# Tuning a minibinder against a response regulator

A lone lysine stands on a loop of this binding site, which also holds acidic residues, prolines and phenylalanines. The target is a response regulator from Methanoregulaceae, and its partner is a 78-residue minibinder. Every structure and outcome here is computed, not measured.

Target sequence: MALILIVEDNETIADSLSFFVKNFARYNTLVANSAEVAYDTLRKGVIPDLIILDIRLPGMDGIDFLSKIHRDTRLKKIKVIIHSSLPVDKVREDLEKRNIFIHHILEKPSSPGDLIATIQEALKENRKE

Starting binder: PSVAQRLARARSWQEMGRIVEDAVAEAVENGDFRPIRRLQREVRASGDFTPENRIIALYFLKYYLGLAQTRAEELAAQ

Predicted starting complex, target first:
């Protein structure tokens, strides 16, 4: 069963995502309420199959977090869905400035169907490599 | 019919989402989220939901409440 790390500083949103992904989609979940906590979790050896990441985080922002994991050969293979209040075009522009490409970007609010489909697509696309 | 009854009778997840979004928007306008917390309790207790639709309704309630909180925090920081 896949493990999904949810990085979201708003506890209510994090709880809603965790509740839905665990109870409806039936995946294991962990929640990190900051990028710092998320990175510390990875460095301690808890490696998820997928991260659902809010780019707009206080402290270490989500793009800084992505840069850190992309520089680590063991962590850069983790699949990422960005779940952001920013428009998709803006998110992609900001990522391109840092030479980062993320295939899956969901703008808030996202439907439950879109969330499930995106999780399934991300997990299937990357298991072959 | 009550908001909980409308959620239970919704014909699609899109309709459920709209019902919740409207209810949260009203709570924001009134500065009072107690109706949303009561609605969460009603949805949990109601026999009118399938298990899947109960999960979806509760997801929407939590999700839109969180979005409203984030928006309020952003405005306060300006």
């Amino acid at each position: 069963m896949a493990l999904i790390l949810i990085v979201e500083d708003n506890e209510t949103i994090a709880d809603s995502l965790s509740f839905f992904v665990k109870n409806f989609a039936r995946y294991n979940t962990l929640v990190a309420n900051s990028a710092e906590v998320a990175y510390d979790t990875l460095r301690k050896g808890v490696i998820p199959d997928l991260i659902i990441l809010d780019i707009r985080l206080p402290g270490m922002d989500g793009i800084d977090f992505l840069s850190k994991i992309h520089r680590d050969t063991r962590l850069k293979k983790i699949k990422v869905i960005i779940h952001s209040s920013l428009p998709v075009d803006k998110v992609r522009e900001d990522l391109e400035k840092r030479n980062i490409f993320i295939h899956h970007i969901l703008e808030k609010p996202s439907s439950p169907g879109d969330l499930i489909a995106t999780i399934q697509e991300a997990l299937k696309e990357n298991r072959k490599e | 019919p009550s908001v909980a009854q409308r959620l239970a009778r919704a014909r699609s997840w899109q309709e459920m989402g709209r019902i919740v979004e409207d209810a949260v928007a009203e709570a924001v306008e009134n500065g009072d989220f107690r109706p949303i917390r009561r609605l969460q309790r009603e949805v949990r207790a109601s026999g009118d939901f399938t298990p899947e639709n109960r999960i979806i309704a509760l997801y929407f309630l939590k999700y839109y409440l969180g979005l409203a909180q984030t928006r309020a925090e952003e405005l306060a920081a300006q």

The binder meets the target mainly through its fourth helix. Each step compares one binder mutation with the current lead, initially the starting design.

## Step 1: Q69M

Problem: What does Q69M do to predicted affinity?

Solution: It lowers it. Glutamine hydrogen-bonds to target T12, whereas methionine only grazes it. Losing that polar partnership probably explains the drop, and Q69 stays.

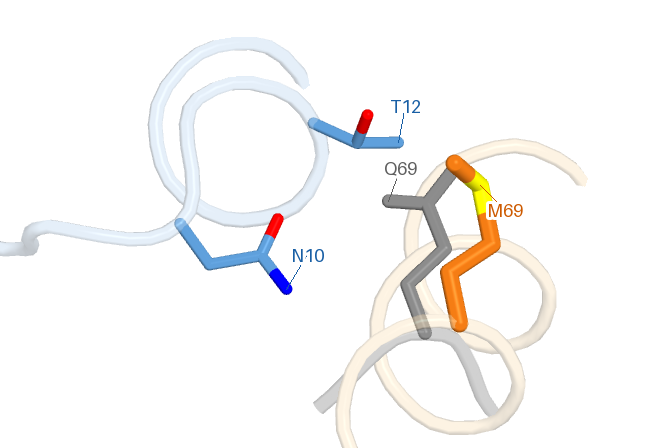
Q69M beside target N10 and T12, with the old side chain gray, the new one orange and target residues blue. In every panel, a dashed line is a polar contact in that particular model; only those that persist from model to model count as bonds in the text.

## Step 2: Y63W

Problem: With Y63W, would the modelled binder hold on more firmly?

Solution: No, far less firmly. Tyrosine nestles against target I13, H83 and P109, hydrogen-bonding to H83 and the S110 backbone. With tryptophan, no reliable binding arrangement emerges, perhaps because the double ring is too bulky. Y63 stays.

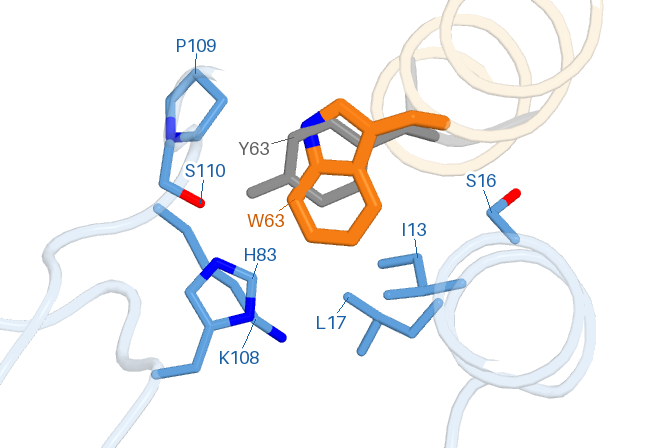
Y63W among target I13, S16, L17, H83, K108, P109 and S110.

## Step 3: Y63L

Problem: Would Y63L strengthen the predicted grip?

Solution: No, it stays roughly where it was. Leucine loses tyrosine's hydrogen bonds but still touches target P109 and makes a backbone hydrogen bond to target S16. Binder Y59 gains bonds to target S16 and S110, which may compensate. The current lead keeps tyrosine.

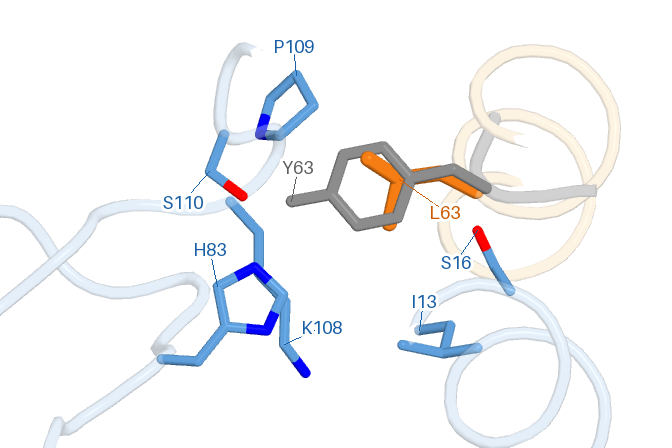
Y63L among target I13, S16, H83, K108, P109 and S110.

## Step 4: L67E

Problem: Before L67E goes on an order sheet, is it expected to hurt binding?

Solution: Yes, predicted binding suffers. Leucine rests against target K108 and P109, while glutamate only brushes them and I13, forming no salt bridge with the lysine. This spot seems to need nonpolar packing, and L67 stays.

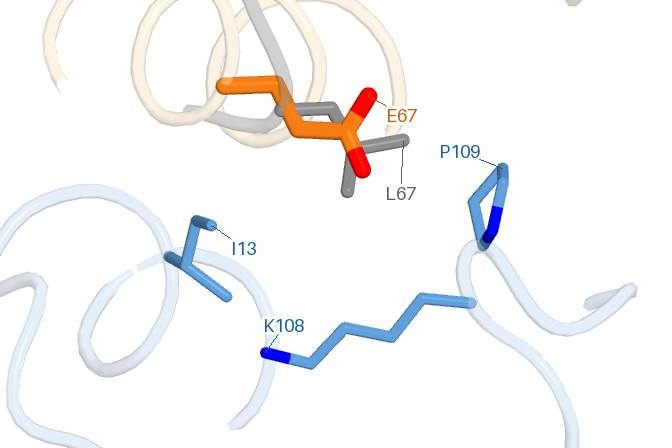
L67E beside target I13, K108 and P109.

## Step 5: K62E

Problem: Could K62E weaken the modelled interaction?

Solution: Yes, it likely does. Lysine lies against target S16; glutamate instead hydrogen-bonds to target N10 and touches T12 and I13. The binder shifts, and its W13 and I55 both lose target F24, which may outweigh the new bond. K62 stays.

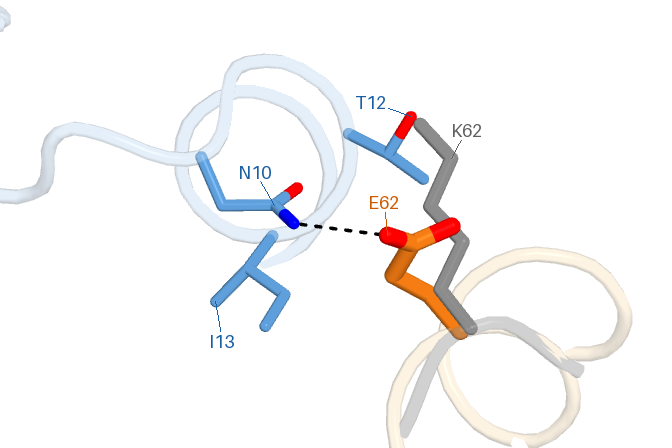
K62E near target N10, T12 and I13, with the old binder laid onto the new pose.

## Step 6: T70E

Problem: What does T70E do to computed affinity?

Solution: It raises it greatly. Threonine's hydrogen bond to target N10 gives way to a salt bridge with target K108 and packing against I13. These gains apparently outweigh repulsion from the target's nearby E8, D9 and D54. T70E joins the current lead.

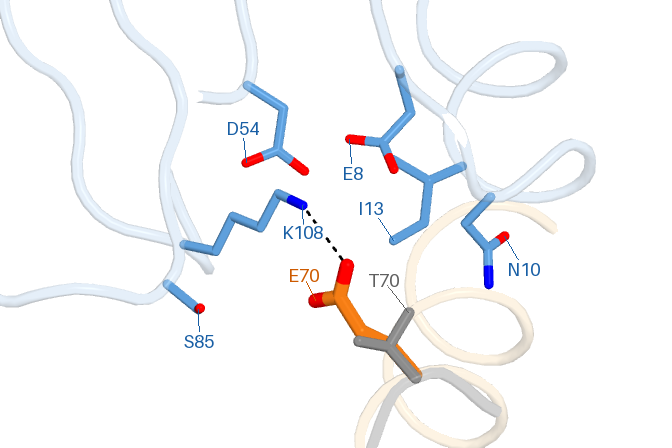
T70E among target E8, N10, I13, D54, S85 and K108.

## Step 7: Q69E

Problem: Given Q69E, would the binder hold the target more firmly?

Solution: Yes, more firmly, the prediction says. Glutamate keeps glutamine's hydrogen bond to target T12 and also settles against that residue. A charged acceptor may suit the threonine hydroxyl better. Q69E is carried forward.

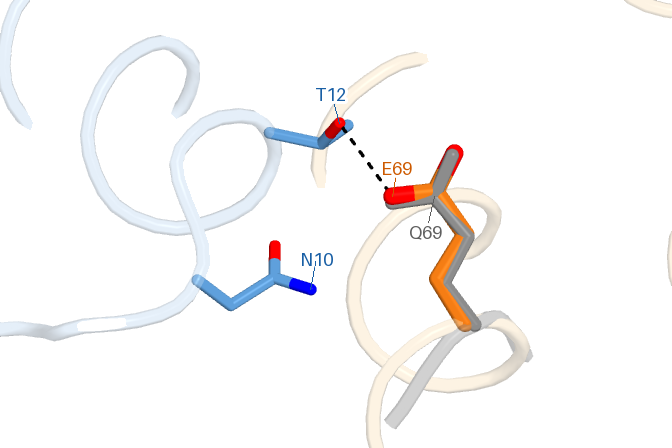
Q69E beside target N10 and T12.

## Step 8: L67P

Problem: Would L67P strengthen the modelled grip?

Solution: No, it weakens it sharply. Proline touches target I13 but gives up leucine's contacts with K108 and P109, and the binder shifts. Lacking a backbone amide hydrogen, proline probably also distorts the helix. L67 remains.

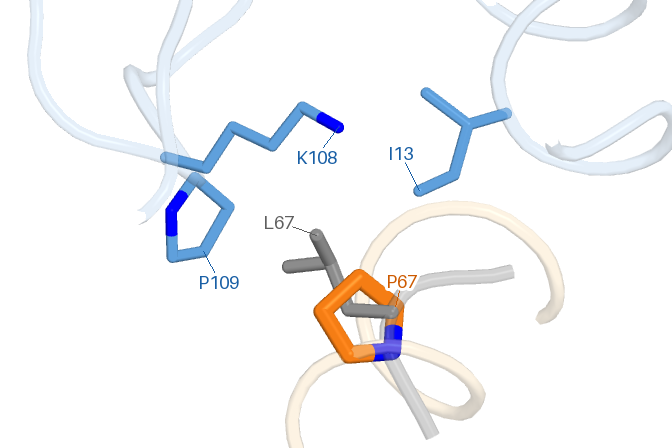
L67P beside target I13, K108 and P109.

## Step 9: Y59H

Problem: Before anyone orders Y59H, does it hurt predicted binding?

Solution: No, it actually helps. Tyrosine contacts target S16, F20 and P112. Histidine leaves P112, sits against D15, S16, F19 and F20, and makes both side-chain and backbone hydrogen bonds to S16. The smaller polar ring seems to fit this target helix better, though neighbouring contacts also rearrange. Y59H joins the current lead.

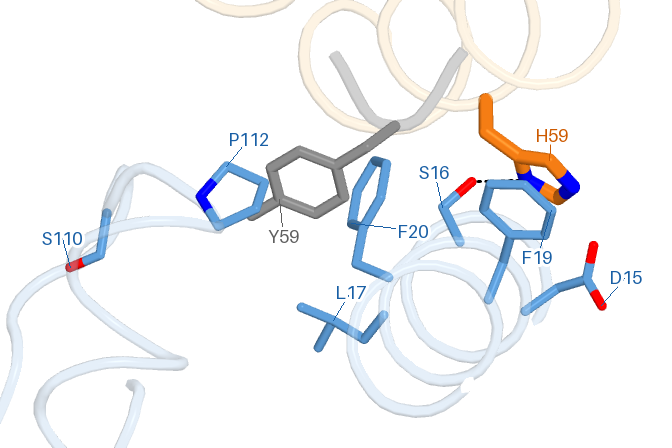
Y59H among target D15, S16, L17, F19, F20, S110 and P112.

## Step 10: K62R

Problem: Could K62R weaken the interaction?

Solution: Unlikely; it is predicted to stay similar. In the current lead, lysine touches target T12 and forms a salt bridge with D15. Arginine keeps only the T12 contact, suggesting that this bridge adds little. K62 is retained.

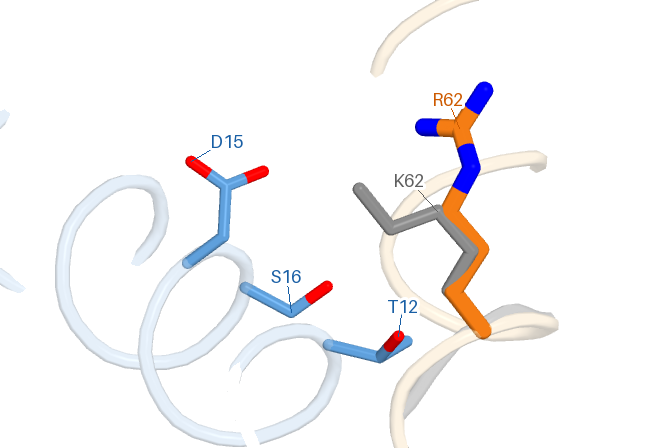
K62R beside target T12, D15 and S16.

## Step 11: E70T

Problem: What does E70T do to predicted affinity?

Solution: Nothing meaningful; it holds steady. Threonine trades the salt bridge with target K108 for its former bond to N10 and escapes the repulsion from E8 and D54. The contacts do not explain why reversing a large gain costs so little, although the binder has since changed at positions 59 and 69. E70 stays.

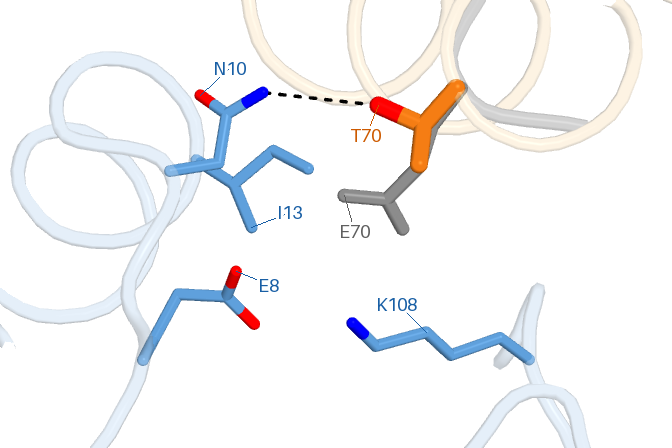
E70T among target E8, N10, I13 and K108.

## Step 12: I55H

Problem: With I55H, would the modelled binder hold on more firmly?

Solution: No, about as firmly as before. Both side chains lean on target F19, whose ring apparently accepts either neighbour. The current lead keeps I55.

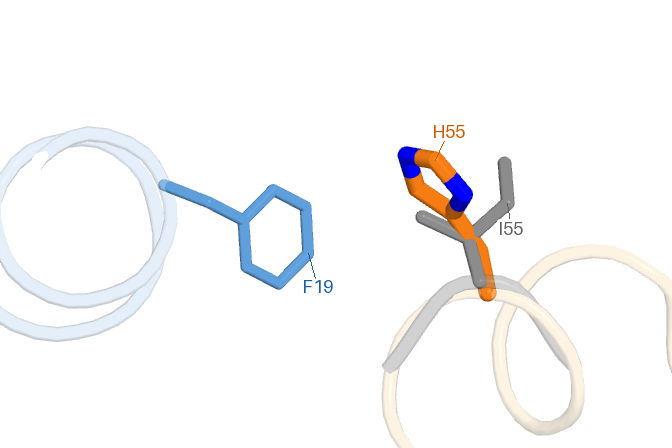
I55H beside target F19.

## Step 13: Y64H

Problem: Would Y64H strengthen the predicted grip?

Solution: No, it weakens it greatly. Tyrosine presses against target P112, which histidine scarcely reaches, and binder E74 also loses its packing against target R56. Aromatic rings often stack well on proline, so the larger ring probably matters here. Y64 stays.

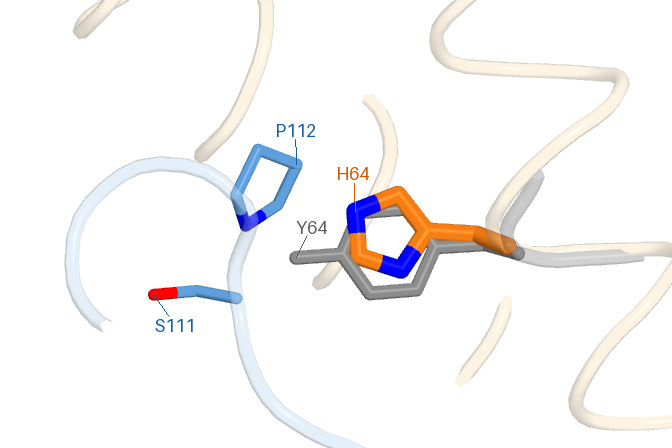
Y64H beside target S111 and P112.

## Step 14: A4V

Problem: Before A4V is ordered, is it expected to hurt binding?

Solution: No, it is essentially neutral in the prediction. Position 4 lies in the binder's first helix, where neither residue makes lasting contact with the target. Some contacts elsewhere come and go, with no evident net effect. A4 stays.

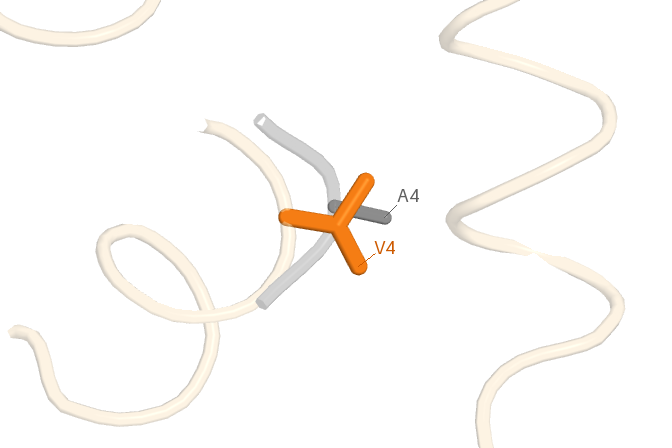
A4V, with no target residue close enough to be drawn.

## Step 15: F60L

Problem: Could F60L weaken the computed interaction?

Solution: Unlikely; it should stay similar. Phenylalanine touches target F20, F24 and P112, while leucine reaches only F20. Binder W13 picks up target P112 and I116, and binder Y63 picks up target H83, possibly offsetting the loss. F60 is retained.

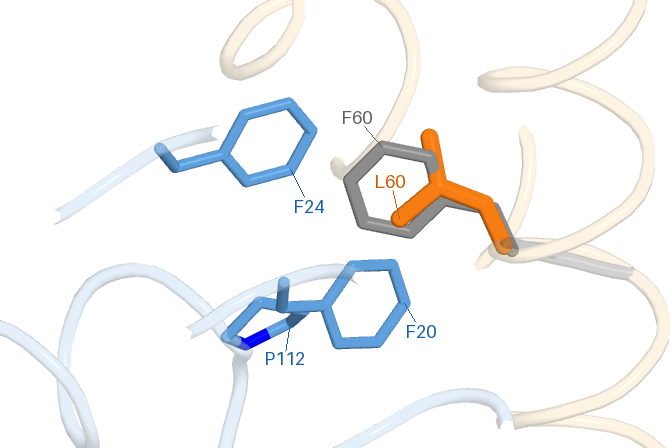
F60L among target F20, F24 and P112.

## Step 16: E74H

Problem: What does E74H do to predicted affinity?

Solution: Nothing meaningful. Glutamate forms a salt bridge with target R56 and a hydrogen bond to S85. Histidine loses both, but still lies against R56 and hydrogen-bonds to it, which appears sufficient. E74 stays.

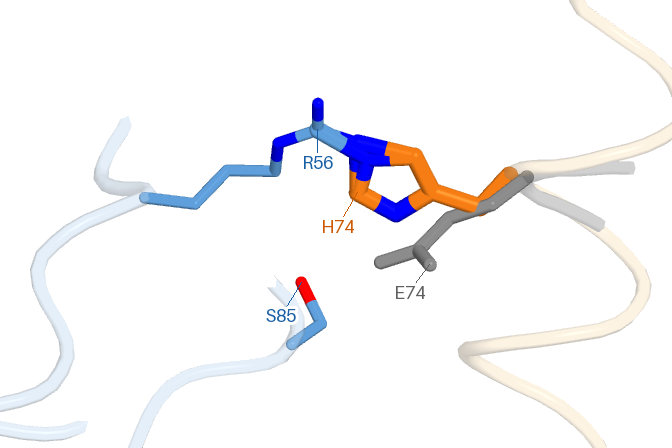
E74H beside target R56 and S85.

## The design with Y59H, Q69E and T70E

The best design carries these three mutations. It ranks far above the start, and its interface is predicted with confidence.

Final binder: PSVAQRLARARSWQEMGRIVEDAVAEAVENGDFRPIRRLQREVRASGDFTPENRIIALHFLKYYLGLAEERAEELAAQ

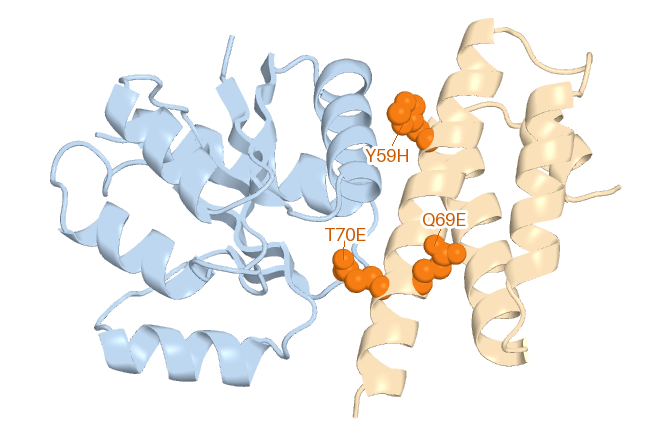
The whole final complex, with the target pale blue, the binder pale orange and the side chains that differ from the start as orange spheres.

## What this target wants

The predictions favor a binder helix that lays nonpolar side chains across the target's phenylalanines and proline-bearing stretch. Binder Y64 on target P112 and binder L67 on target K108 and P109 appear especially important. Binder W13, I55, I56, F60 and Y63 complete this surface, with histidine tolerated at 55 and leucine at 60 or 63.

Around that core, the predictions favor polar partners: histidine at binder position 59 for target S16, and glutamate at 69, although its contact with target T12 is not among those of the final model. Glutamate at 70 pairs with target K108, but threonine does about as well in the later design. Binder position 62 accepts lysine or arginine, and 74 accepts glutamate or histidine beside target R56.

In the binder, the predictions argue against glutamate at 62, tryptophan at 63, histidine at 64, glutamate or proline at 67, and methionine at 69.